The starting design is a 94-residue minibinder that lays its second and third helices against a mostly helical surface of its target, the protein FliT from Burkholderiaceae.

Target sequence: MTEERDAINQTQLVKQVYELTKAIEHAAGLADWQRAAELVDERSPLLMSIAAEQEPVALEMIRYIQSVDSATVEQAQRSQAELETEYRAAMDRTRAAGQYHRVALL

Starting design: MSERERARRAALEAIEAIERLLEEYPLDARAIRLALRYYILAVALVEALSPEERERFERAYERAGEQYERQLAQIRRVLERGGGFYRDVLRPFA

In silico complex, binder last:
Amino acid sequence: MTEERDAINQTQLVKQVYELTKAIEHAAGLADWQRAAELVDERSPLLMSIAAEQEPVALEMIRYIQSVDSATVEQAQRSQAELETEYRAAMDRTRAAGQYHRVALL
Amino acid sequence: MSERERARRAALEAIEAIERLLEEYPLDARAIRLALRYYILAVALVEALSPEERERFERAYERAGEQYERQLAQIRRVLERGGGFYRDVLRPFA
């Protein structure tokens, strides 16, 4: 296998990861975390196959992938925090009501 | 209509909203958040509910918790396999 064939194969691999990264961002933007998680799982083995040496066009796609994933991580962290905050508020309201009721009976 | 009866109807409306949101949008984080907001409103009115209505309320809360846990699991999968892990793998290109 020639070095030129290896470079073409790596550029095609990076493009495939790039397309999956866009799909992940799209799903996250719709708050479709089930679909986003499925896509992240699909992308993971391809990402692990990316070699150190890349053509200039592939390097540009890699920089884009890094940028988009940072935004997706921030979206995921925000959604997680919002869900946890509201669930904790619900738990706190339930606990406070039960504790007050128990004290009133004594 | 008495104040107690008004509170009971408001609580039942909140329970129904929770049930619809969780049934129609079971894996939607935004729907889970809205359902939890309805729960918080209704918990202040629980004393106006019959024992059977309180059980329905508790089941709605338990369902919301189950869907919350499933959604958190999906978000955690994205966090574990996005950003940090493969960012380090790709770091030499930065």

The binder's second helix follows the target from Glu82 to Thr94, pairing arginines with glutamates. Its third helix runs past the target's Trp33 and Val40 toward Ile50 and Leu59. All structures here are modelled, and all binding effects are predicted from them rather than measured. Each variant alters the baseline, the best design so far, and its swaps carry forward only if it improves on that design.

Owing to Phe93Leu, the complex is predicted to be neither stronger nor weaker. Near the binder's C-terminus, phenylalanine lies against the target's Ile50, Ala52, Gln54, Leu59 and Ile62, whereas leucine reaches only Ala52. This patch apparently contributes less than its extent suggests.

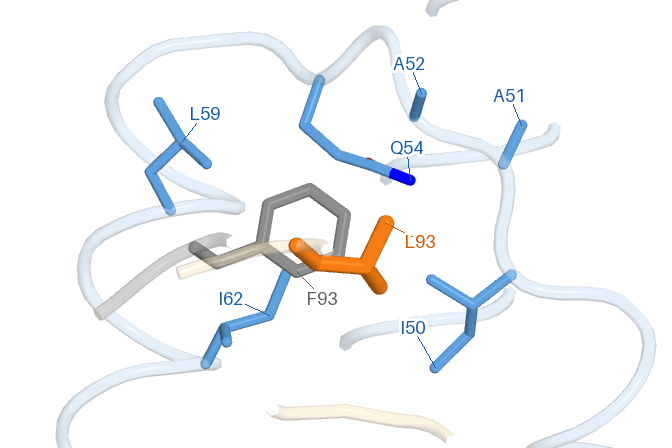
Phe93Leu near target Ile50, Ala52 and Leu59, with the old side chain gray, the new one orange and target residues blue. Throughout, dashed lines are the polar contacts of just the one model drawn; only those that persist from model to model count as bonds in the text.

The Val43Gly variant's predicted affinity is lower than the baseline's. Valine, in the second helix, rests against the target's Arg93, and glycine has no side chain to replace it. Glycine's flexibility may also loosen the helix.

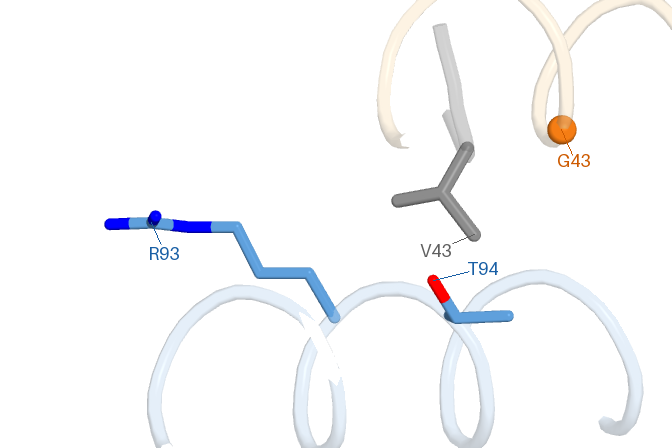
Val43Gly beside target Arg93 and Thr94.

Our model estimates that Leu36Trp diminishes binding. Leucine in the second helix fits against the target's Glu86 and Tyr87, while tryptophan meets Ala90 instead. The binder's Arg33, Arg37 and Ile40 also lose contacts, suggesting that the bulky ring disturbs the helix's seating.

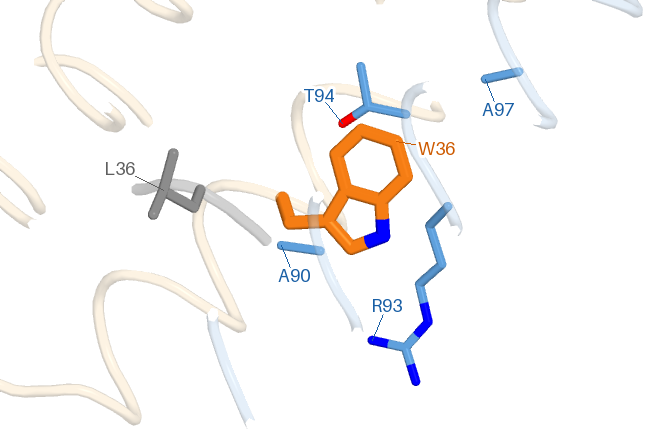
Leu36Trp, with the old binder laid onto the new pose, near target Ala90, Arg93 and Thr94.

Upon Phe85Tyr, the complex is expected to form about as readily. This third-helix ring keeps its contact with the target's Met48 and now also reaches Ser44, so the site seems to accept a hydroxyl without rewarding it.

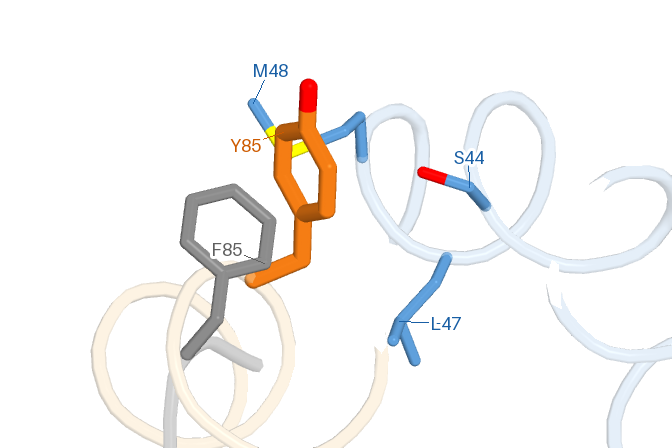
Phe85Tyr beside target Ser44, Leu47 and Met48.

Per the model, Tyr61Glu with Tyr86Trp probably leaves recognition of the target intact. Binder position 61 only grazes the target with either residue. Farther along the third helix, Tyr86 lies against the target's Arg43, Leu47, Ile65 and Asp69, while tryptophan merely brushes Gln66. A new contact between binder Glu47 and target Tyr100 may compensate, or the tyrosine may contribute little.

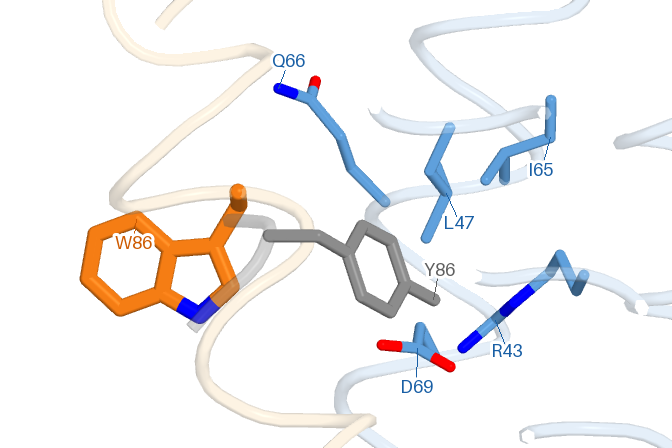
Tyr86Trp among target Arg43, Leu47, Gln66 and Asp69.

Should the binder carry Tyr68Phe and Arg76Lys, its affinity is predicted to fall. In the third helix, phenylalanine retains tyrosine's contacts with the target's Leu83, Glu84 and Tyr87, but lysine gives up arginine's salt bridge to Glu84. The missing bridge or the missing hydroxyl could be responsible, and the pair cannot tell us which.

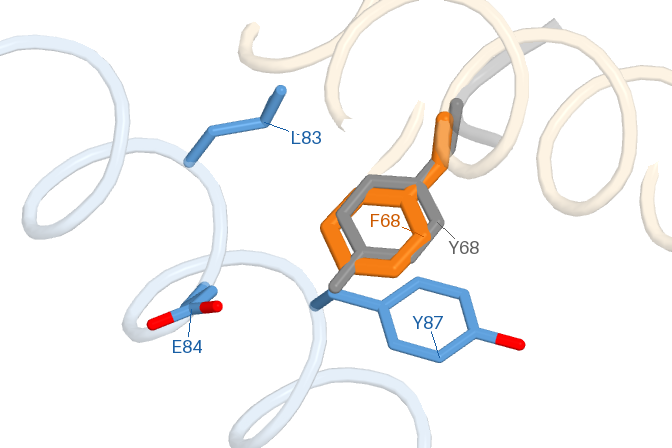
Tyr68Phe against target Leu83, Glu84 and Tyr87.

Owing to Arg33Asn and Glu47Ala, both in the second helix, the modelled complex weakens. Asparagine still touches the target's Leu83 and Glu86 but cannot make arginine's salt bridges to Glu82 and Glu86. Alanine loses only a faint contact with target His101, so the lost charge pairing is the likelier cause, though it is not isolated.

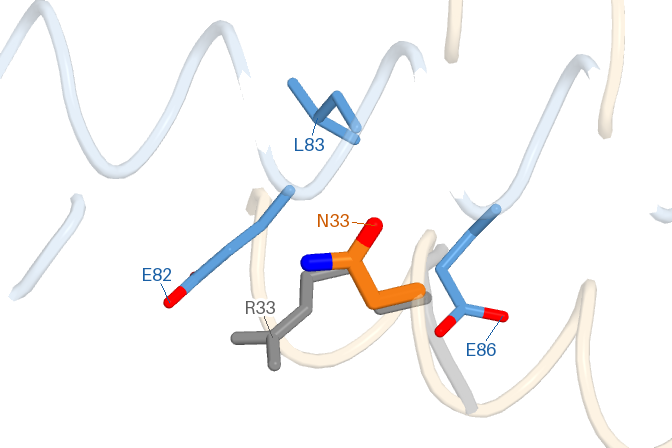
Arg33Asn facing target Glu82, Leu83 and Glu86.

With Arg33Asn and Val78Trp, predicted affinity is far lower than the baseline's. The model cannot place this binder reliably, so its contacts are unknown. In the baseline, Val78 of the third helix nestles among the target's Trp33, Ala36, Ala37 and Val40. Tryptophan plausibly overfills that space, compounding the loss of the arginine.

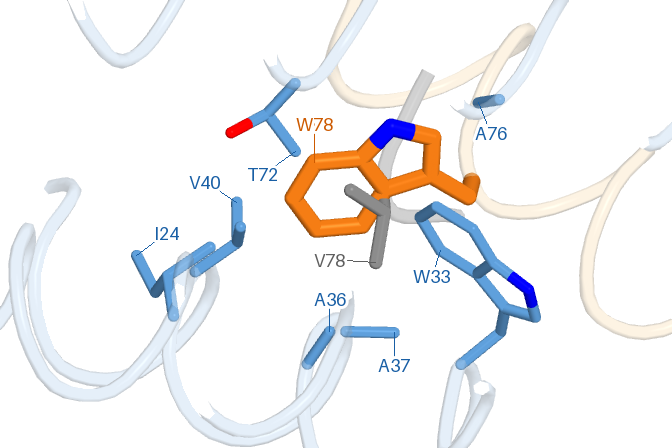
Val78Trp among target Trp33, Ala36, Ala37 and Val40.

Our model estimates that Glu58Arg with Gly82Leu boosts binding, and this variant becomes the baseline. Both lie in the third helix, where position 58 has no lasting target contact before or after. Glycine at 82 hardly reaches the target, whereas leucine settles against its Val40, Thr72 and Val73. Filling this largely nonpolar gap with a good helix former probably explains the gain, although the arginine may contribute.

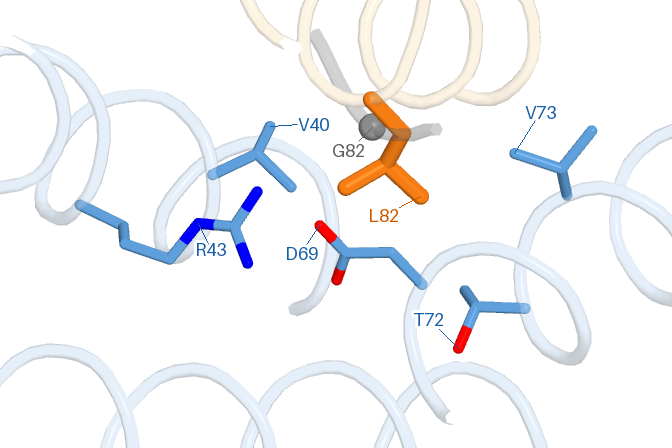
Gly82Leu beside target Val40, Thr72 and Val73.

Upon Arg30Leu and Arg33Ser, the complex is expected to form less readily. Early in the second helix, leucine loses arginine's contact with the target's Ala31. Serine gives up the salt bridge to target Glu82 and only skims Leu83 and Glu86. Again, a short neutral residue at 33 seems a poor match for this acidic patch.

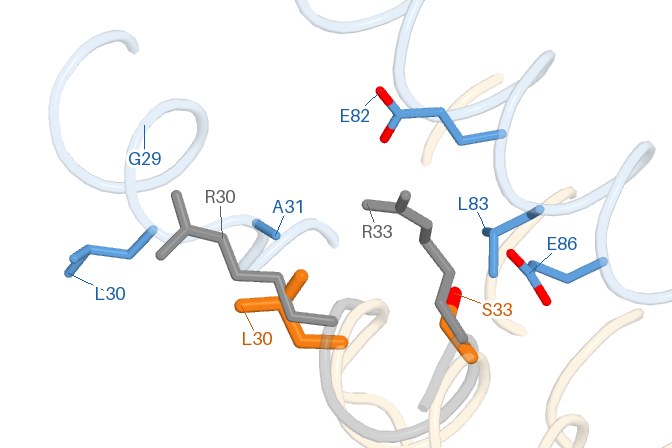
Arg30Leu and Arg33Ser near target Ala31, Glu82, Leu83 and Glu86.

Per the model, Gly65Ser with Arg81Thr probably leaves recognition unchanged. Serine adds a hydrogen bond to the target's Tyr87, while threonine keeps contact with target Val40 but loses the salt bridge to Asp41. These third-helix changes may cancel, or each may matter little.

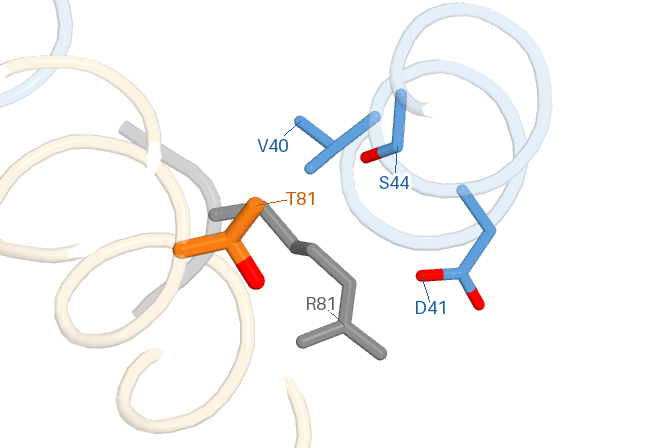
Arg81Thr near target Val40, Asp41 and Ser44.

Should the binder carry Arg30Ala and Ala44Ser, its predicted affinity holds about steady. The second helix loses its contact with the target's Ala31 and a light touch on Arg93. Since the binder's Arg30 appears dispensable, the earlier decline with Arg30Leu and Arg33Ser more likely comes from position 33.

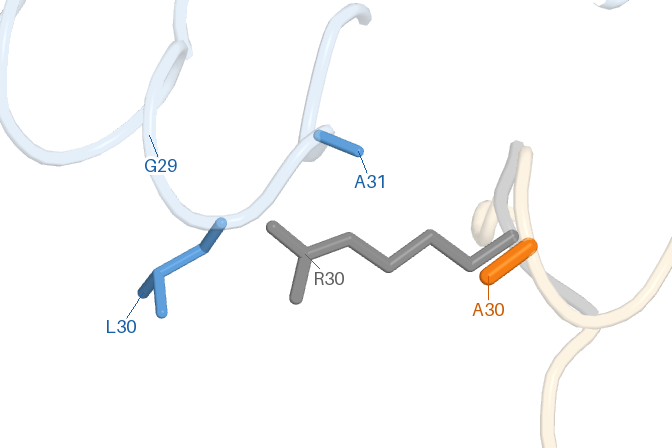
Arg30Ala beside target Gly29, Leu30 and Ala31.

Owing to Arg76Gln and Tyr86Ser, the modelled complex strengthens, and both swaps are kept. In this baseline the binder's Arg76 already lacks its salt bridge, and glutamine likewise only brushes the target's Gln80. Serine trades tyrosine's contacts with target Ser44, Leu47 and Met48 for a hydrogen bond to Arg43, while binder Phe85 takes up Ser44 and Leu47. A small polar residue may suit the charged partner and leave its neighbour room, but neither swap is tested alone.

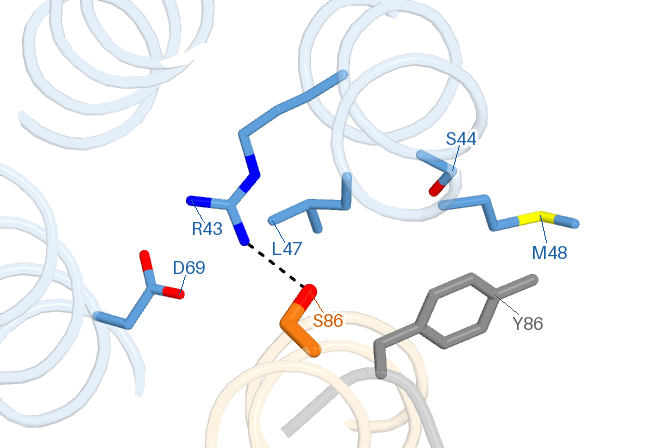
Tyr86Ser among target Arg43, Ser44, Leu47 and Asp69.

The Leu27Asn variant's computed affinity is higher than the baseline's, so it carries forward. Both residues touch the target's Gln34 from the loop before the second helix. With asparagine, a backbone hydrogen bond appears between binder Ala29 and target Ala31, suggesting that the swap helps by shaping the loop.

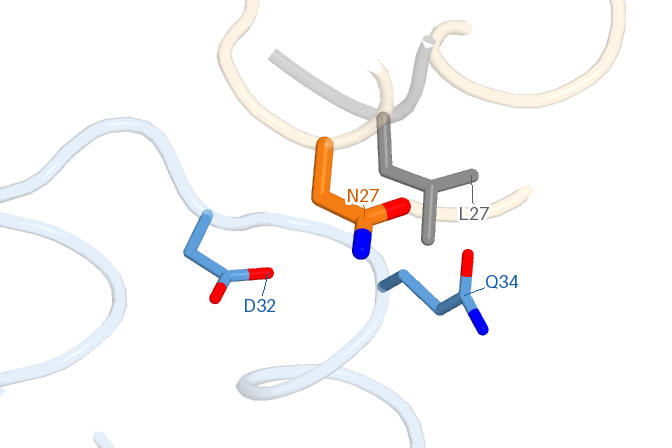
Leu27Asn beside target Asp32 and Gln34.

Our model estimates that Arg91Val leaves binding essentially unchanged. Late in the third helix, arginine only grazes the target's Gln66, and valine makes no lasting contact. Such a peripheral position probably has little to lose.

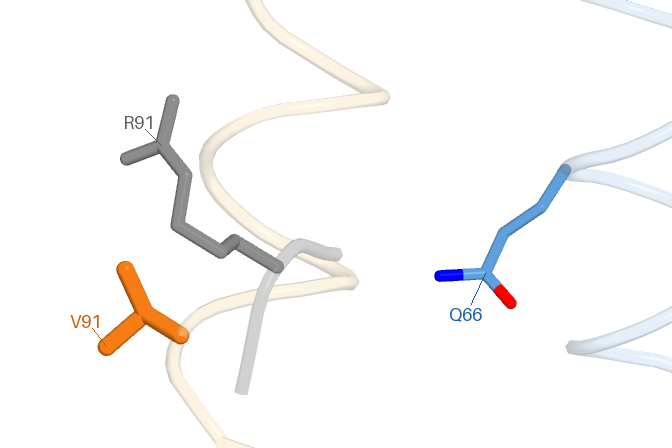
Arg91Val near target Gln66.

Upon Asn27Gly and Leu36Phe, the complex is predicted to form less readily. Glycine lets go of the target's Gln34, and the backbone bond to target Ala31 disappears. Phenylalanine keeps leucine's contacts with target Glu86 and Tyr87 and adds Ala90. A slacker loop or excess bulk at 36 could each explain the decline.

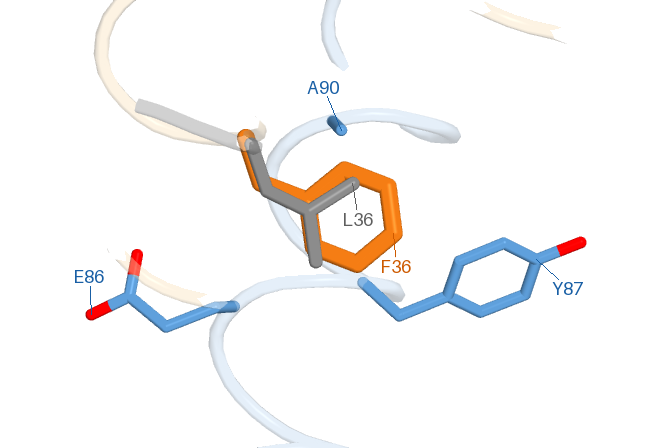
Leu36Phe against target Glu86, Tyr87 and Ala90.

Per the model, Asn27His with Arg54Tyr probably impairs recognition. Histidine still touches the target's Gln34 and hydrogen-bonds to it, and position 54 in the third helix stays off the interface. Binder Ala29 does lose contact with target Leu83, but the contacts offer no clear explanation.

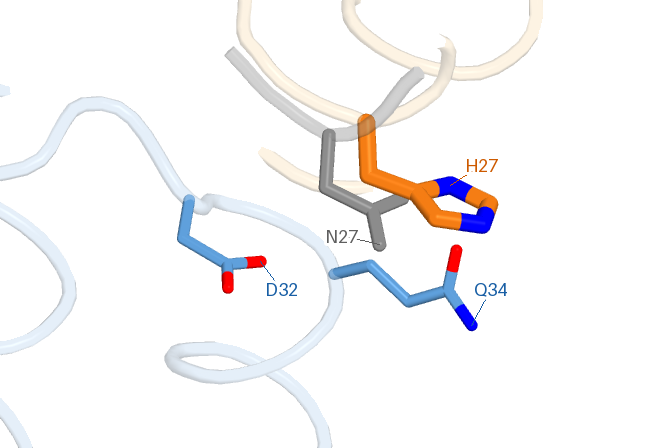
Asn27His beside target Asp32 and Gln34.

Should the binder carry Phe57Leu and Phe85Glu, its affinity is predicted to rise, and this pair joins the baseline. Position 57, in the third helix, has no lasting target contact either way. Glutamate gives up the ring's contact with the target's Leu47 but stays against Met48 and hydrogen-bonds to Ser44. Nearby, binder Ser86 gains a hydrogen bond to target Asp69. This polar network may account for the gain, though an indirect effect of the leucine remains possible.

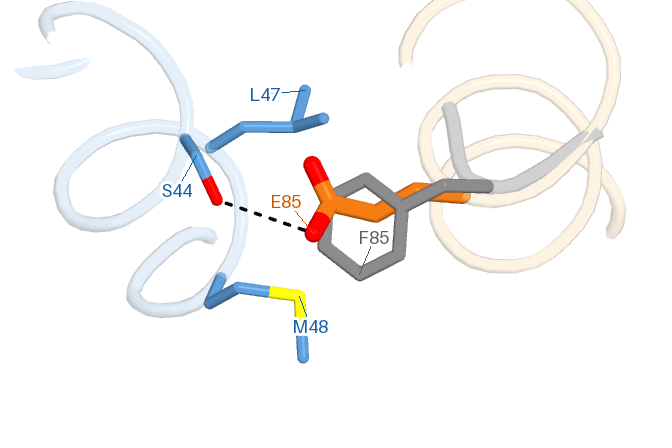
Phe85Glu beside target Ser44, Leu47 and Met48.

With Gln74Val, the modelled complex stays about as stable as before. Valine keeps this third-helix position against the target's Trp33 and Gln34 but loses Ala37. The binder's Asn27 and Ala29 also lose their hydrogen bonds to the target, and the contacts do not explain why this costs so little.

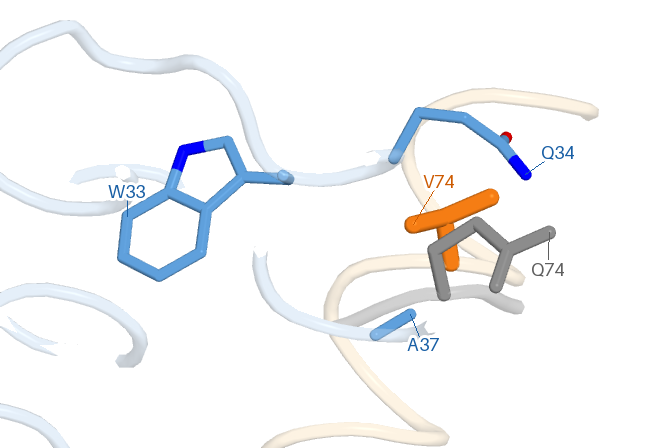
Gln74Val near target Trp33, Gln34 and Ala37.

The best design overall carries Leu27Asn, Phe57Leu, Glu58Arg, Arg76Gln, Gly82Leu, Phe85Glu and Tyr86Ser, and it is predicted to bind far better than the starting design.

Final sequence: MSERERARRAALEAIEAIERLLEEYPNDARAIRLALRYYILAVALVEALSPEERERLRRAYERAGEQYERQLAQIQRVLERLGGESRDVLRPFA

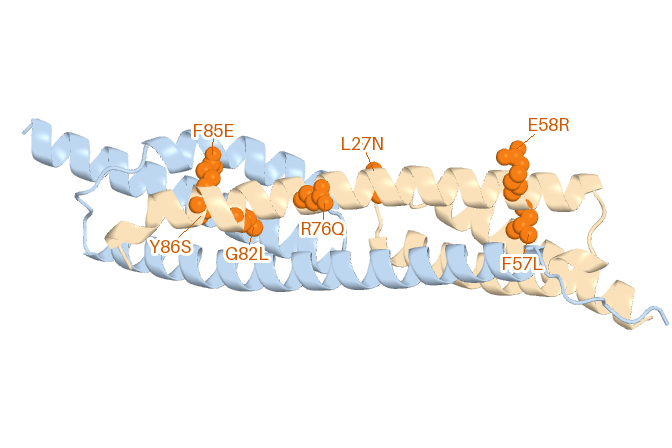
The final complex, with the target pale blue, the binder pale orange and side chains that differ from the start as orange spheres.

Against FliT, the predictions favor a binder with moderately sized nonpolar side chains at the core of the interface: Leu36 and Val43 on the second helix, and Val78 and Leu82 on the third, around the target's Val40. They also favor arginine at binder position 33, facing the target's Glu82 and Glu86, and asparagine in the loop at 27. Hydrogen-bonding residues at binder positions 85 and 86 appear to suit the target's Ser44, Arg43 and Asp69. The preferences at 33, 78, 82, 85 and 86 rest on paired swaps and are less certain, while positions 30, 74, 91 and 93 tolerate some change. The predictions argue against glycine at 43, short neutral residues at 33, and large aromatic rings at 36 or 78.